# Side-chain preferences of a nanobody against a Salegentibacter plasmid stabilization protein

A charged arginine stands out among the largely hydrophobic strand residues at one site on a plasmid stabilization protein from Salegentibacter. This site was the target of a 115-residue nanobody, which a script mutated in successive rounds, each built on and compared with the running best. All structures and outcomes were computational predictions, and none was tested in the laboratory.

Target sequence: MAKDKPGAARKFKTDLLSEIRKISDYPYSFRPSIYFENENIREMIFKGYVIIFRIDSENKLILVFALLKHEDFPQ

Starting nanobody: QVQLVESGGGLVQAGGSLRLSCAASGFTFSRYVIYWYRQAPGKEREWVAAIIPEFDITEYADSVKGRFTISRDNAKNTVYLQMNSLKPEDTAVYYCYVFVRRDYWGQGTQVTVSA

Co-folded model of the target and the binder:
């Protein structure tokens, strides 16, 4: 193995934060969550995780609140 | 049901340290972003720090970077806020927060930093 696990974990964090930054640019371009009955709750897929965030337009905030796998979604 | 209970607040002199705890239950602790917020008298509640417990991914407000450290113990479903080099402007009620279909706030713990 040319790279060990500490380096891969650091890259995972860096890539995740970069993807999260894209949310603030165009938050409504991401799909609404079918599991949360709220048009302001959106999803982004990242490396087997579903990153879930809430758009609060009134306070100009985007809240990333969960990183879930498919089996973690409520019915 | 989701429950958050803060503890560890108190009175401390400037330059001192405190460690806050947030015991969490009623949701999948490792998968949700856990936040610390604070509210000083007469001010709006402000974000302090956040953690994704599964990955130990942390972020801080600029005003506390280098002085505060957020951490967790996944076995105890507990988030900590280690506050060092405390200043009078850190005086506030500190809250932990999670969003699980709705907002959940702890009851808060008072931190008072005297000059």
């Amino acid at each position: 193995m040319a790279k060990d696990k500490p380096g891969a974990a650091r890259k995972f964090k860096t890539d995740l934060l970069s993807e999260i930054r894209k949310i603030s640019d165009y938050p409504y371009s991401f799909r609404p969550s079918i599991y949360f009955e709220n048009e302001n709750i959106r999803e982004m897929i990242f490396k087997g995780y579903v990153i879930i965030f809430r758009i609060d337009s009134e306070n100009k905030l985007i809240l990333v609140f969960a990183l879930l796998k498919h089996e973690d979604f409520p019915q | 049901q989701v429950q958050l209970v803060e503890s560890g607040g108190g009175l401390v002199q400037a330059g001192g340290s405190l460690r806050l705890s947030c015991a969490a239950s009623g949701f999948t602790f490792s998968r949700y972003v856990i936040y610390w917020y604070r509210q000083a008298p007469g001010k709006e509640r402000e974000w302090v720090a956040a953690i994704i417990p599964e990955f130990d991914i942390t972020e801080y407000a600029d005003s506390v970077k280098g002085r505060f450290t957020i951490s967790r113990d996944n076995a105890k479903n507990t988030v900590y806020l280690q506050m060092n080099s405390l200043k009078p402007e850190d005086t506030a009620v500190y809250y932990c927060y999670v969003f699980v279909r709705r907002d959940y706030w702890g009851q808060g713990t008072q931190v008072t930093v005297s000059a």

Residues were numbered sequentially along each chain, not by an antibody scheme. In the starting model, the binder's Arg31, Val33 and Tyr35, in its first binding loop (CDR1), hydrogen-bonded to the target backbone at Leu67, Phe65 and Val64. CDR2 reached the target's Phe12, Lys13, Tyr49 and Leu67. CDR3 covered the target's Phe36, Ile41, Leu63 and Phe65 and engaged its arginine, Arg54.

## Mutant 1

Mutating tyrosine 32 to arginine in CDR1, with glutamate 54 to leucine and phenylalanine 55 to valine in CDR2, left the modelled interface about level. The binder's Leu54 traded a hydrogen bond to target Tyr49 for nonpolar contact with target Leu67 and Leu68. Its Val55 also reached Leu67, while Arg32 let go of Leu68. A salt bridge to target Asp72 and a hydrogen bond to target Arg54 disappeared, perhaps offsetting the gains. The starting design stayed in place.

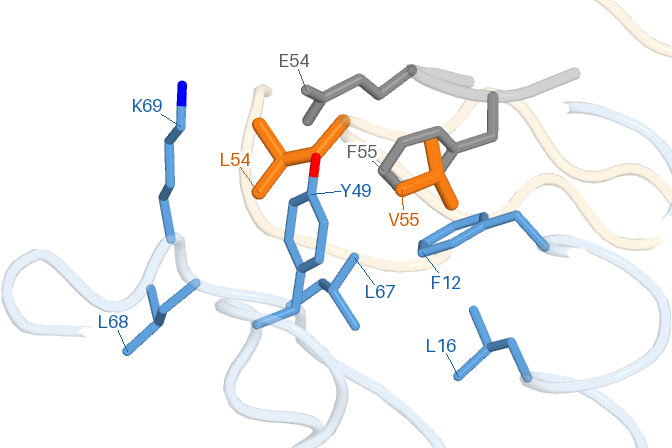
Phenylalanine 55 to valine and glutamate 54 to leucine, with old side chains in gray, new ones in orange and target residues, including Phe12, Tyr49 and Leu67, in blue. In every panel, a dashed line is a polar contact in that particular model; the text goes by what most predictions agree on, which may be fewer bonds.

## Mutant 2

Phenylalanine 55 to valine alone made no appreciable difference and was not kept. The smaller side chain still met the target's Phe12 and Tyr49, suggesting that this patch did not require an aromatic partner. Elsewhere, binder Glu54 gained contact with target Leu67, and binder Tyr97 lost its hydrogen bond to target Arg54.

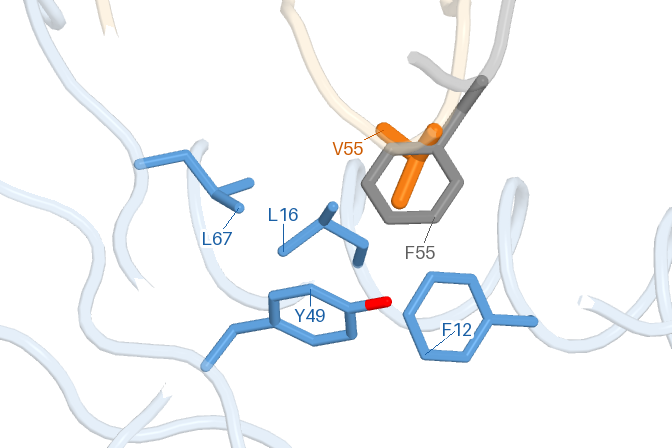
Phenylalanine 55 to valine beside target Phe12, Leu16, Tyr49 and Leu67.

## Mutant 3

With arginine 31 to threonine, tyrosine 32 to arginine and glutamate 54 to leucine, the modelled interface improved, and all three were carried forward. The binder's Thr31 kept the backbone bond to target Leu67. It gave up the salt bridge to target Asp72 but no longer held a positive charge near target Lys69. Binder Arg32 lay against the target's Phe65 and Ala66, and Leu54 against its Tyr49, Leu67 and Leu68. Reduced repulsion and better hydrophobic cover were plausible causes, although no mutation was isolated.

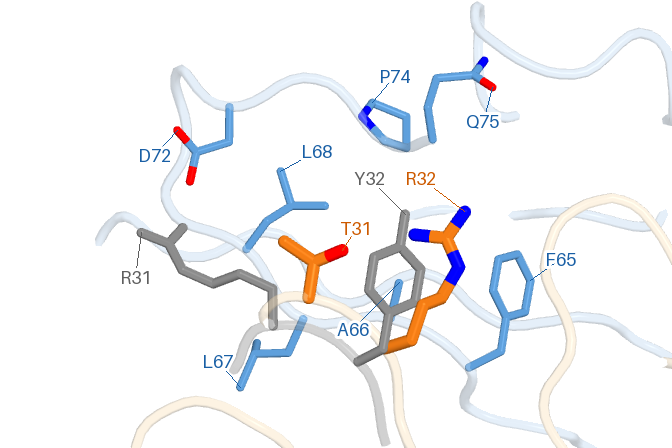
Arginine 31 to threonine and tyrosine 32 to arginine near target Phe65, Ala66, Leu67, Leu68 and Asp72.

## Mutant 4

Phenylalanine 99 to methionine, in CDR3, caused the modelled interface to deteriorate. The ring had rested among the target's Ile41, Arg54, Leu63 and Phe65, and without it the complex could not be placed reliably. Methionine is also nonpolar but more flexible, and may have braced this particular design less well.

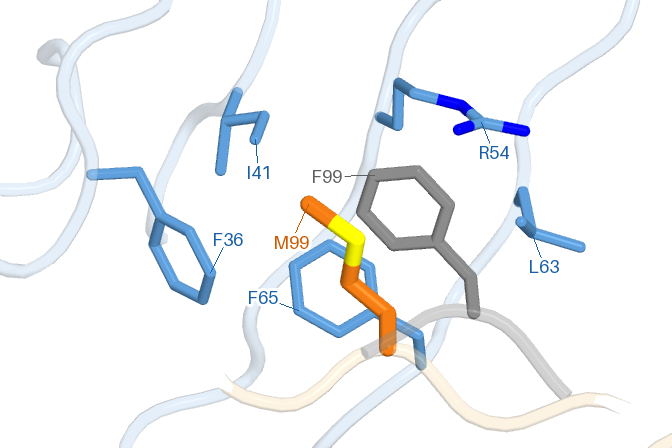
Phenylalanine 99 to methionine among target Ile41, Arg54, Leu63 and Phe65.

## Mutant 5

A large deterioration followed valine 33 to threonine, phenylalanine 55 to leucine and aspartate 103 to arginine. No dependable binding arrangement emerged. The binder's Val33 had lain against target Val64 and Phe65, a nonpolar setting for a new hydroxyl, and its Phe55 against target Phe12, Lys13 and Tyr49. Binder Asp103 had formed a salt bridge with target Arg54, so charge reversal was a likely but unseparated contributor.

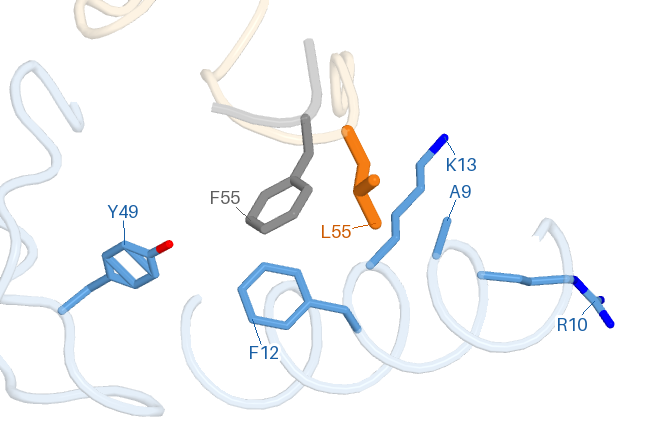
Phenylalanine 55 to leucine near target Phe12, Lys13 and Tyr49.

## Mutant 6

Tyrosine 35 to tryptophan, in CDR1, made the modelled interface far worse and left the binder's placement uncertain. The tyrosine had both touched target Leu63 and hydrogen-bonded to the backbone of target Val64. The bulkier indole, which lacks a hydroxyl, probably could not reproduce that fit.

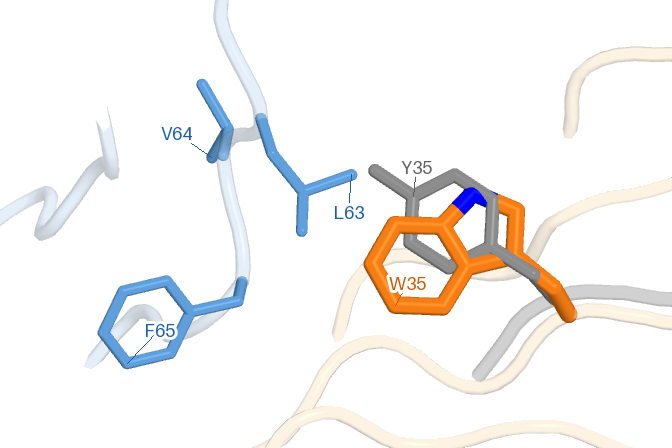
Tyrosine 35 to tryptophan beside target Leu63, Val64 and Phe65.

## Mutant 7

Proline 53 to valine, in CDR2, improved the modelled interface and entered the running best. The contacts did not explain the gain: the proline had touched target Leu67, the valine had no lasting partner, and binder Arg32 lost target Phe65. Releasing the proline's backbone constraint may have let the loop settle more favorably.

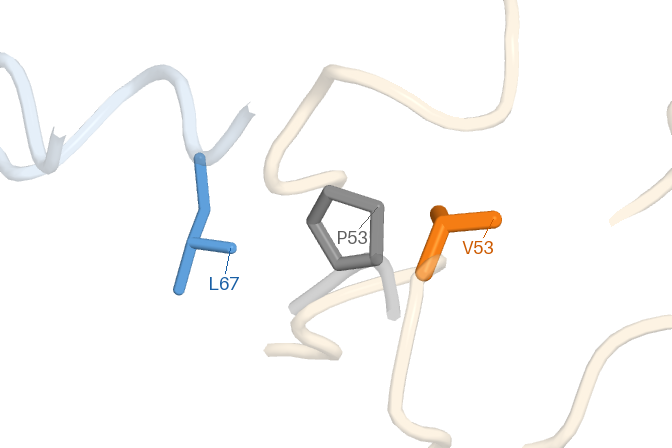
Proline 53 to valine near target Leu67.

## Mutant 8

The modelled interface was essentially unchanged by threonine 28 to glycine, which was not retained. Neither residue at this CDR1 position engaged the target consistently, though binder Arg32 regained target Phe65.

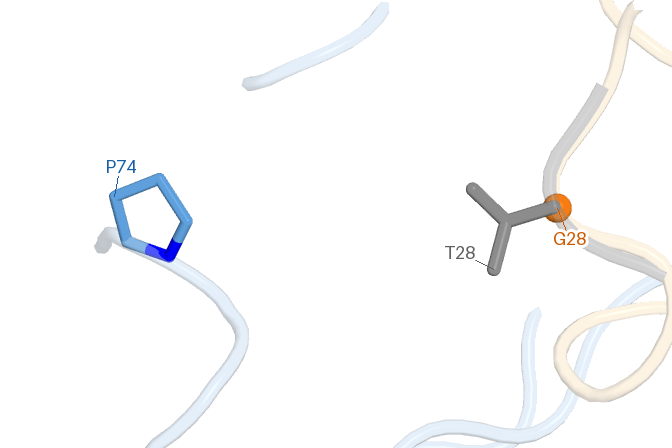
Threonine 28 to glycine near target Pro74.

## Mutant 9

Combining threonine 31 to serine, leucine 54 to glutamate and valine 100 to threonine brought a steep deterioration, with no reliable model of the complex. Each mutation removed nonpolar surface. Binder Thr31 had touched target Leu68, binder Leu54 had covered target Tyr49 and Leu67, and Val100 in CDR3 had grazed target Phe36 and Phe65. Earlier designs had accommodated glutamate at 54, so its charge was not an obvious sole cause.

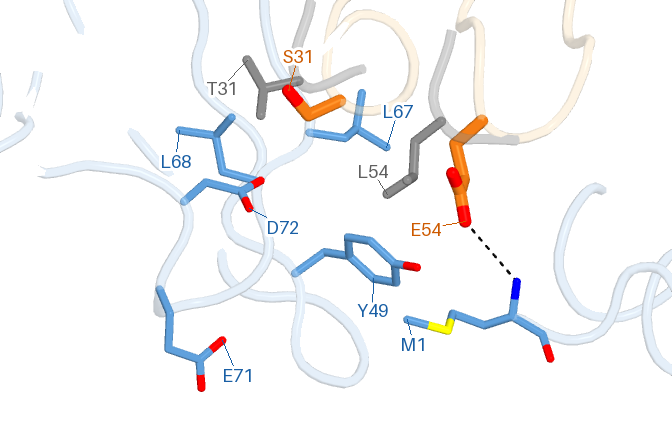
Threonine 31 to serine and leucine 54 to glutamate near target Tyr49, Leu67 and Leu68.

## Mutant 10

When threonine 31 to tyrosine, isoleucine 52 to proline and valine 100 to histidine were combined, the modelled interface deteriorated sharply and its geometry became uncertain. Binder Thr31 and Ile52 had both engaged target Leu67, whereas Val100 had been peripheral. Proline might have distorted CDR2, or tyrosine crowded the target strand, but these effects could not be distinguished.

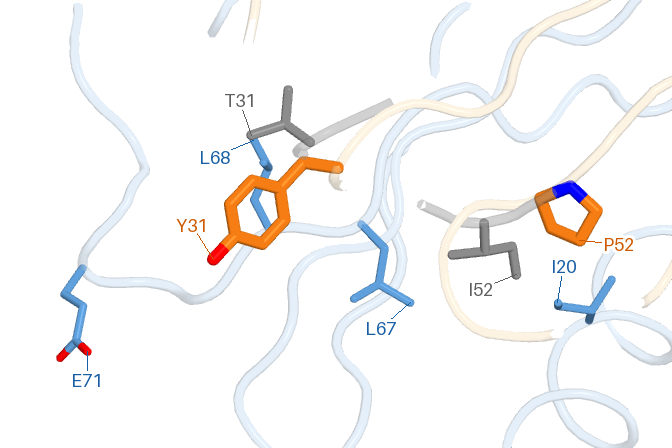
Threonine 31 to tyrosine and isoleucine 52 to proline near target Ile20, Leu67 and Leu68.

## Mutant 11

Arginine 32 to glutamate, arginine 101 to leucine and aspartate 103 to asparagine together gave a much poorer result, without a trustworthy placement. Binder Arg32 had touched target Ala66, and binder Arg101 had lain against target Phe36 while hydrogen-bonding to the backbone of target Tyr35. A leucine side chain cannot make that bond, and neutral asparagine cannot preserve the salt bridge to target Arg54. Either loss may have mattered.

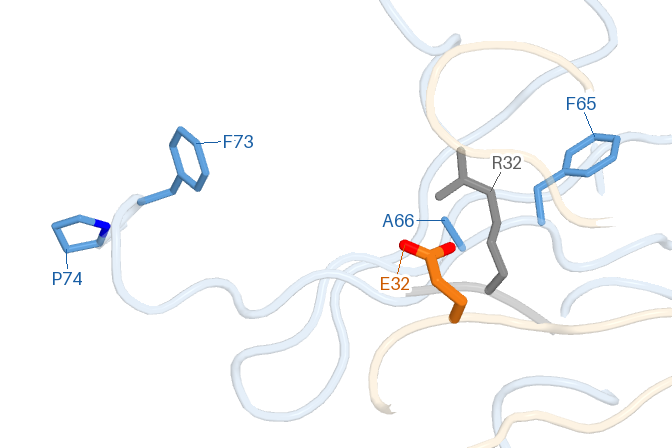
Arginine 32 to glutamate near target Phe65, Ala66, Phe73 and Pro74.

## Mutant 12

Serine 30 to phenylalanine, in CDR1, had no clear effect and was set aside. Both residues only brushed target Leu67, so the ring apparently found little surface to bury.

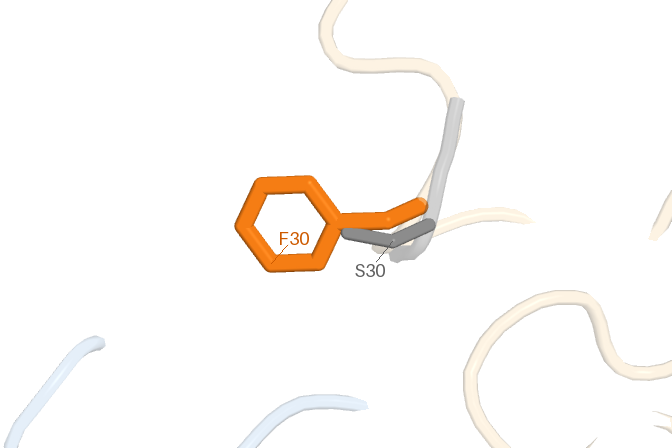
Serine 30 to phenylalanine, with no target residue close enough to be drawn.

## Mutant 13

Phenylalanine 55 to tyrosine produced a severe deterioration, and the prediction no longer settled on a convincing complex. The phenylalanine had sat among the target's Phe12, Tyr49 and Leu67. Since valine had been tolerated here, the likely difficulty was the added length or polarity of a hydroxyl in a hydrophobic space.

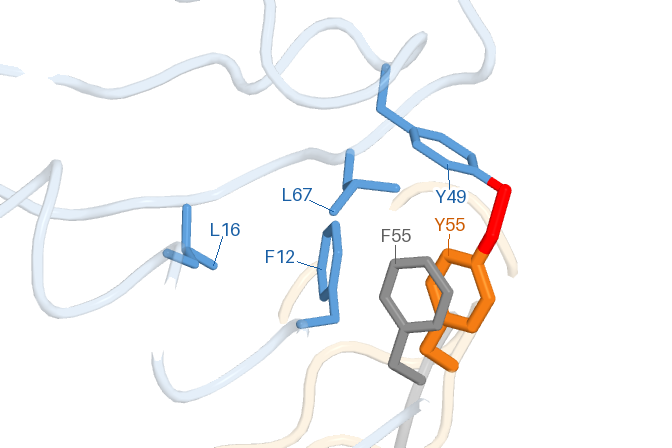
Phenylalanine 55 to tyrosine beside target Phe12, Leu16, Tyr49 and Leu67.

## Mutant 14

After threonine 31 to leucine, arginine 32 to tyrosine and isoleucine 34 to methionine, all in CDR1, the modelled interface deteriorated. Binder positions 31 and 32 kept their partners, and position 34 still had none. Only the contact between binder Leu54 and target Leu67 was lost, which offered at most a partial explanation.

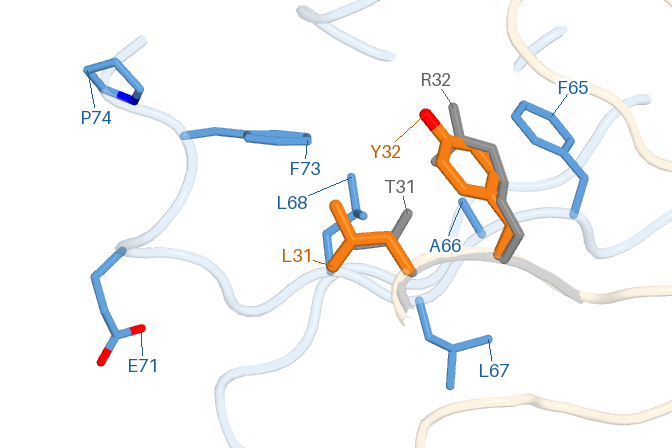
Threonine 31 to leucine and arginine 32 to tyrosine near target Ala66, Leu67 and Leu68.

## Mutant 15

Phenylalanine 99 to asparagine worsened the modelled interface. The short, polar side chain retained target Phe65 but lost target Ile41, Arg54 and Leu63, presumably leaving this patch poorly covered. Binder Arg101 also lost its bond to the target backbone, and binder Leu54 its contact with target Leu67.

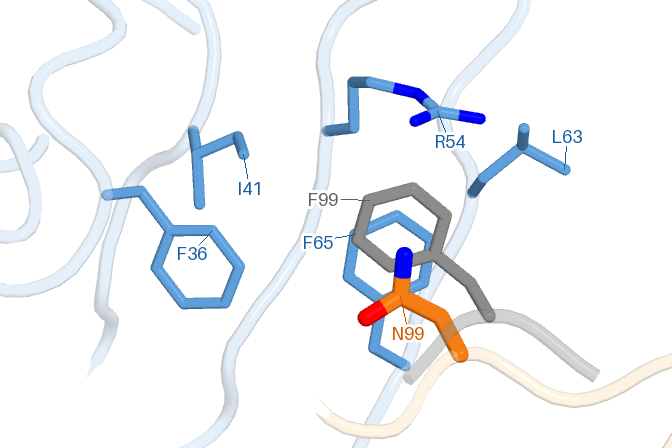
Phenylalanine 99 to asparagine near target Ile41, Arg54, Leu63 and Phe65.

## Mutant 16

Phenylalanine 55 to valine improved the modelled interface and was carried forward. The valine held target Tyr49 and Leu67 while easing away from Phe12, and binder Leu54 gained target Leu68. The mutation had been neutral in the starting design. With valine at 53 and leucine at 54 now present, a smaller neighbor may have let CDR2 sit closer to the target strand.

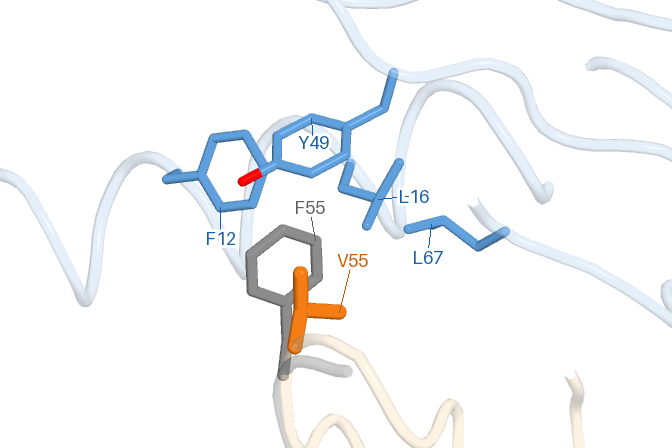
Phenylalanine 55 to valine near target Phe12, Leu16, Tyr49 and Leu67.

## Mutant 17

Deterioration resulted from valine 100 to phenylalanine. The valine's marginal contacts with target Phe36 and Phe65 vanished, and the ring found no replacement. The adjacent binder Arg101 lost its bond to the backbone of target Tyr35, suggesting that the bulk had disturbed CDR3.

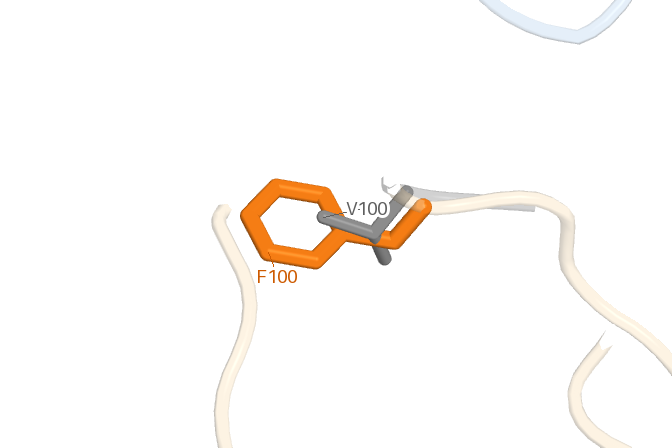
Valine 100 to phenylalanine, with no target residue near enough to be shown.

## Mutant 18

With phenylalanine 99 to methionine the modelled interface improved, giving a new running best. Methionine kept the target's Arg54, Leu63 and Phe65 and relinquished Ile41, so added contacts were not the reason. The same mutation had been unfavorable in mutant 4, whose background differed only at binder positions 53 and 55. The altered CDR2 may have seated the binder in a way that suited a flexible side chain here.

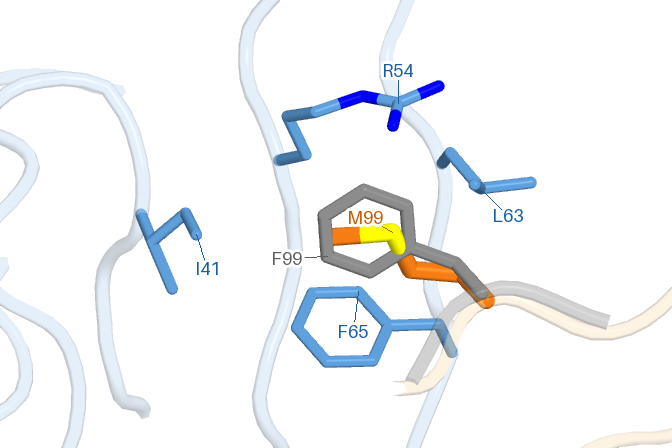
Phenylalanine 99 to methionine beside target Ile41, Arg54, Leu63 and Phe65.

## Mutant 19

Threonine 31 to serine, arginine 32 to tyrosine and methionine 99 to phenylalanine made the modelled interface deteriorate markedly. Binder Ser31 kept the backbone bond to target Leu67 but lost target Leu68, possibly for want of threonine's methyl group. Binder Tyr32 added target Phe65, and Phe99 matched the methionine's partners, while Arg101 lost its bond to the target backbone. These modest shifts did not fully account for so large a decline.

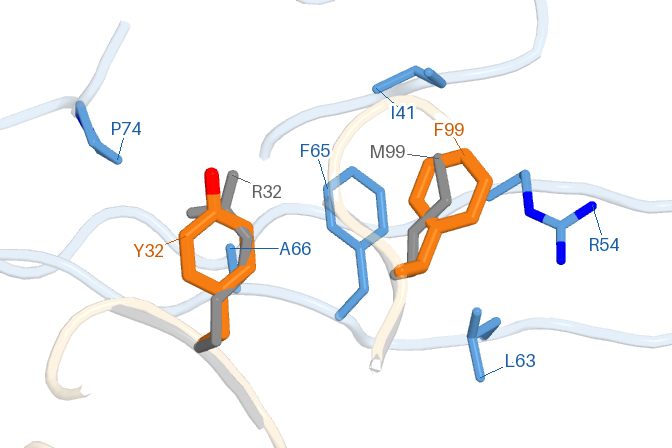
Methionine 99 to phenylalanine and arginine 32 to tyrosine near target Arg54, Leu63, Phe65 and Ala66.

## The final design and the target's preferences

Mutant 18 was the overall best, with a confidently predicted interface far better than that of the start. It carried arginine 31 to threonine, tyrosine 32 to arginine, proline 53 to valine, glutamate 54 to leucine, phenylalanine 55 to valine and phenylalanine 99 to methionine.

Final nanobody: QVQLVESGGGLVQAGGSLRLSCAASGFTFSTRVIYWYRQAPGKEREWVAAIIVLVDITEYADSVKGRFTISRDNAKNTVYLQMNSLKPEDTAVYYCYVMVRRDYWGQGTQVTVSA

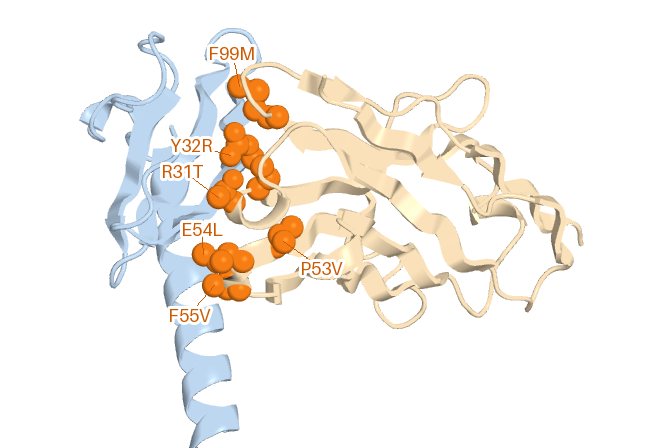
The final complex, with the target in pale blue, the binder in pale orange and side chains differing from the start as orange spheres.

The predictions favored a binder that paired with the target strand from Leu63 to Leu68, using the backbone of Thr31 and Val33 and the side chain of Tyr35. Threonine at 31 and arginine at 32 were supported only in combination with other mutations. In CDR2, aliphatic residues at 52, 54, 55 and 57 covered the target's Phe12, Leu17, Tyr49, Leu67 and Leu68, and valine was preferred to proline at 53. Position 99 suited a sizeable nonpolar residue against target Leu63 and Phe65, with the choice of methionine or phenylalanine depending on CDR2. Binder Arg101 bonded to the backbone of target Tyr35 and binder Asp103 paired with target Arg54, although neither was tested alone.

The predictions disfavored tryptophan at binder position 35, tyrosine at 55, asparagine at 99 and phenylalanine at 100, and showed no benefit from the mutations at 28 and 30. Overall, they favored well-fitted nonpolar side chains around a hydrogen-bonded strand, with polar partners kept for the target's arginine and exposed backbone.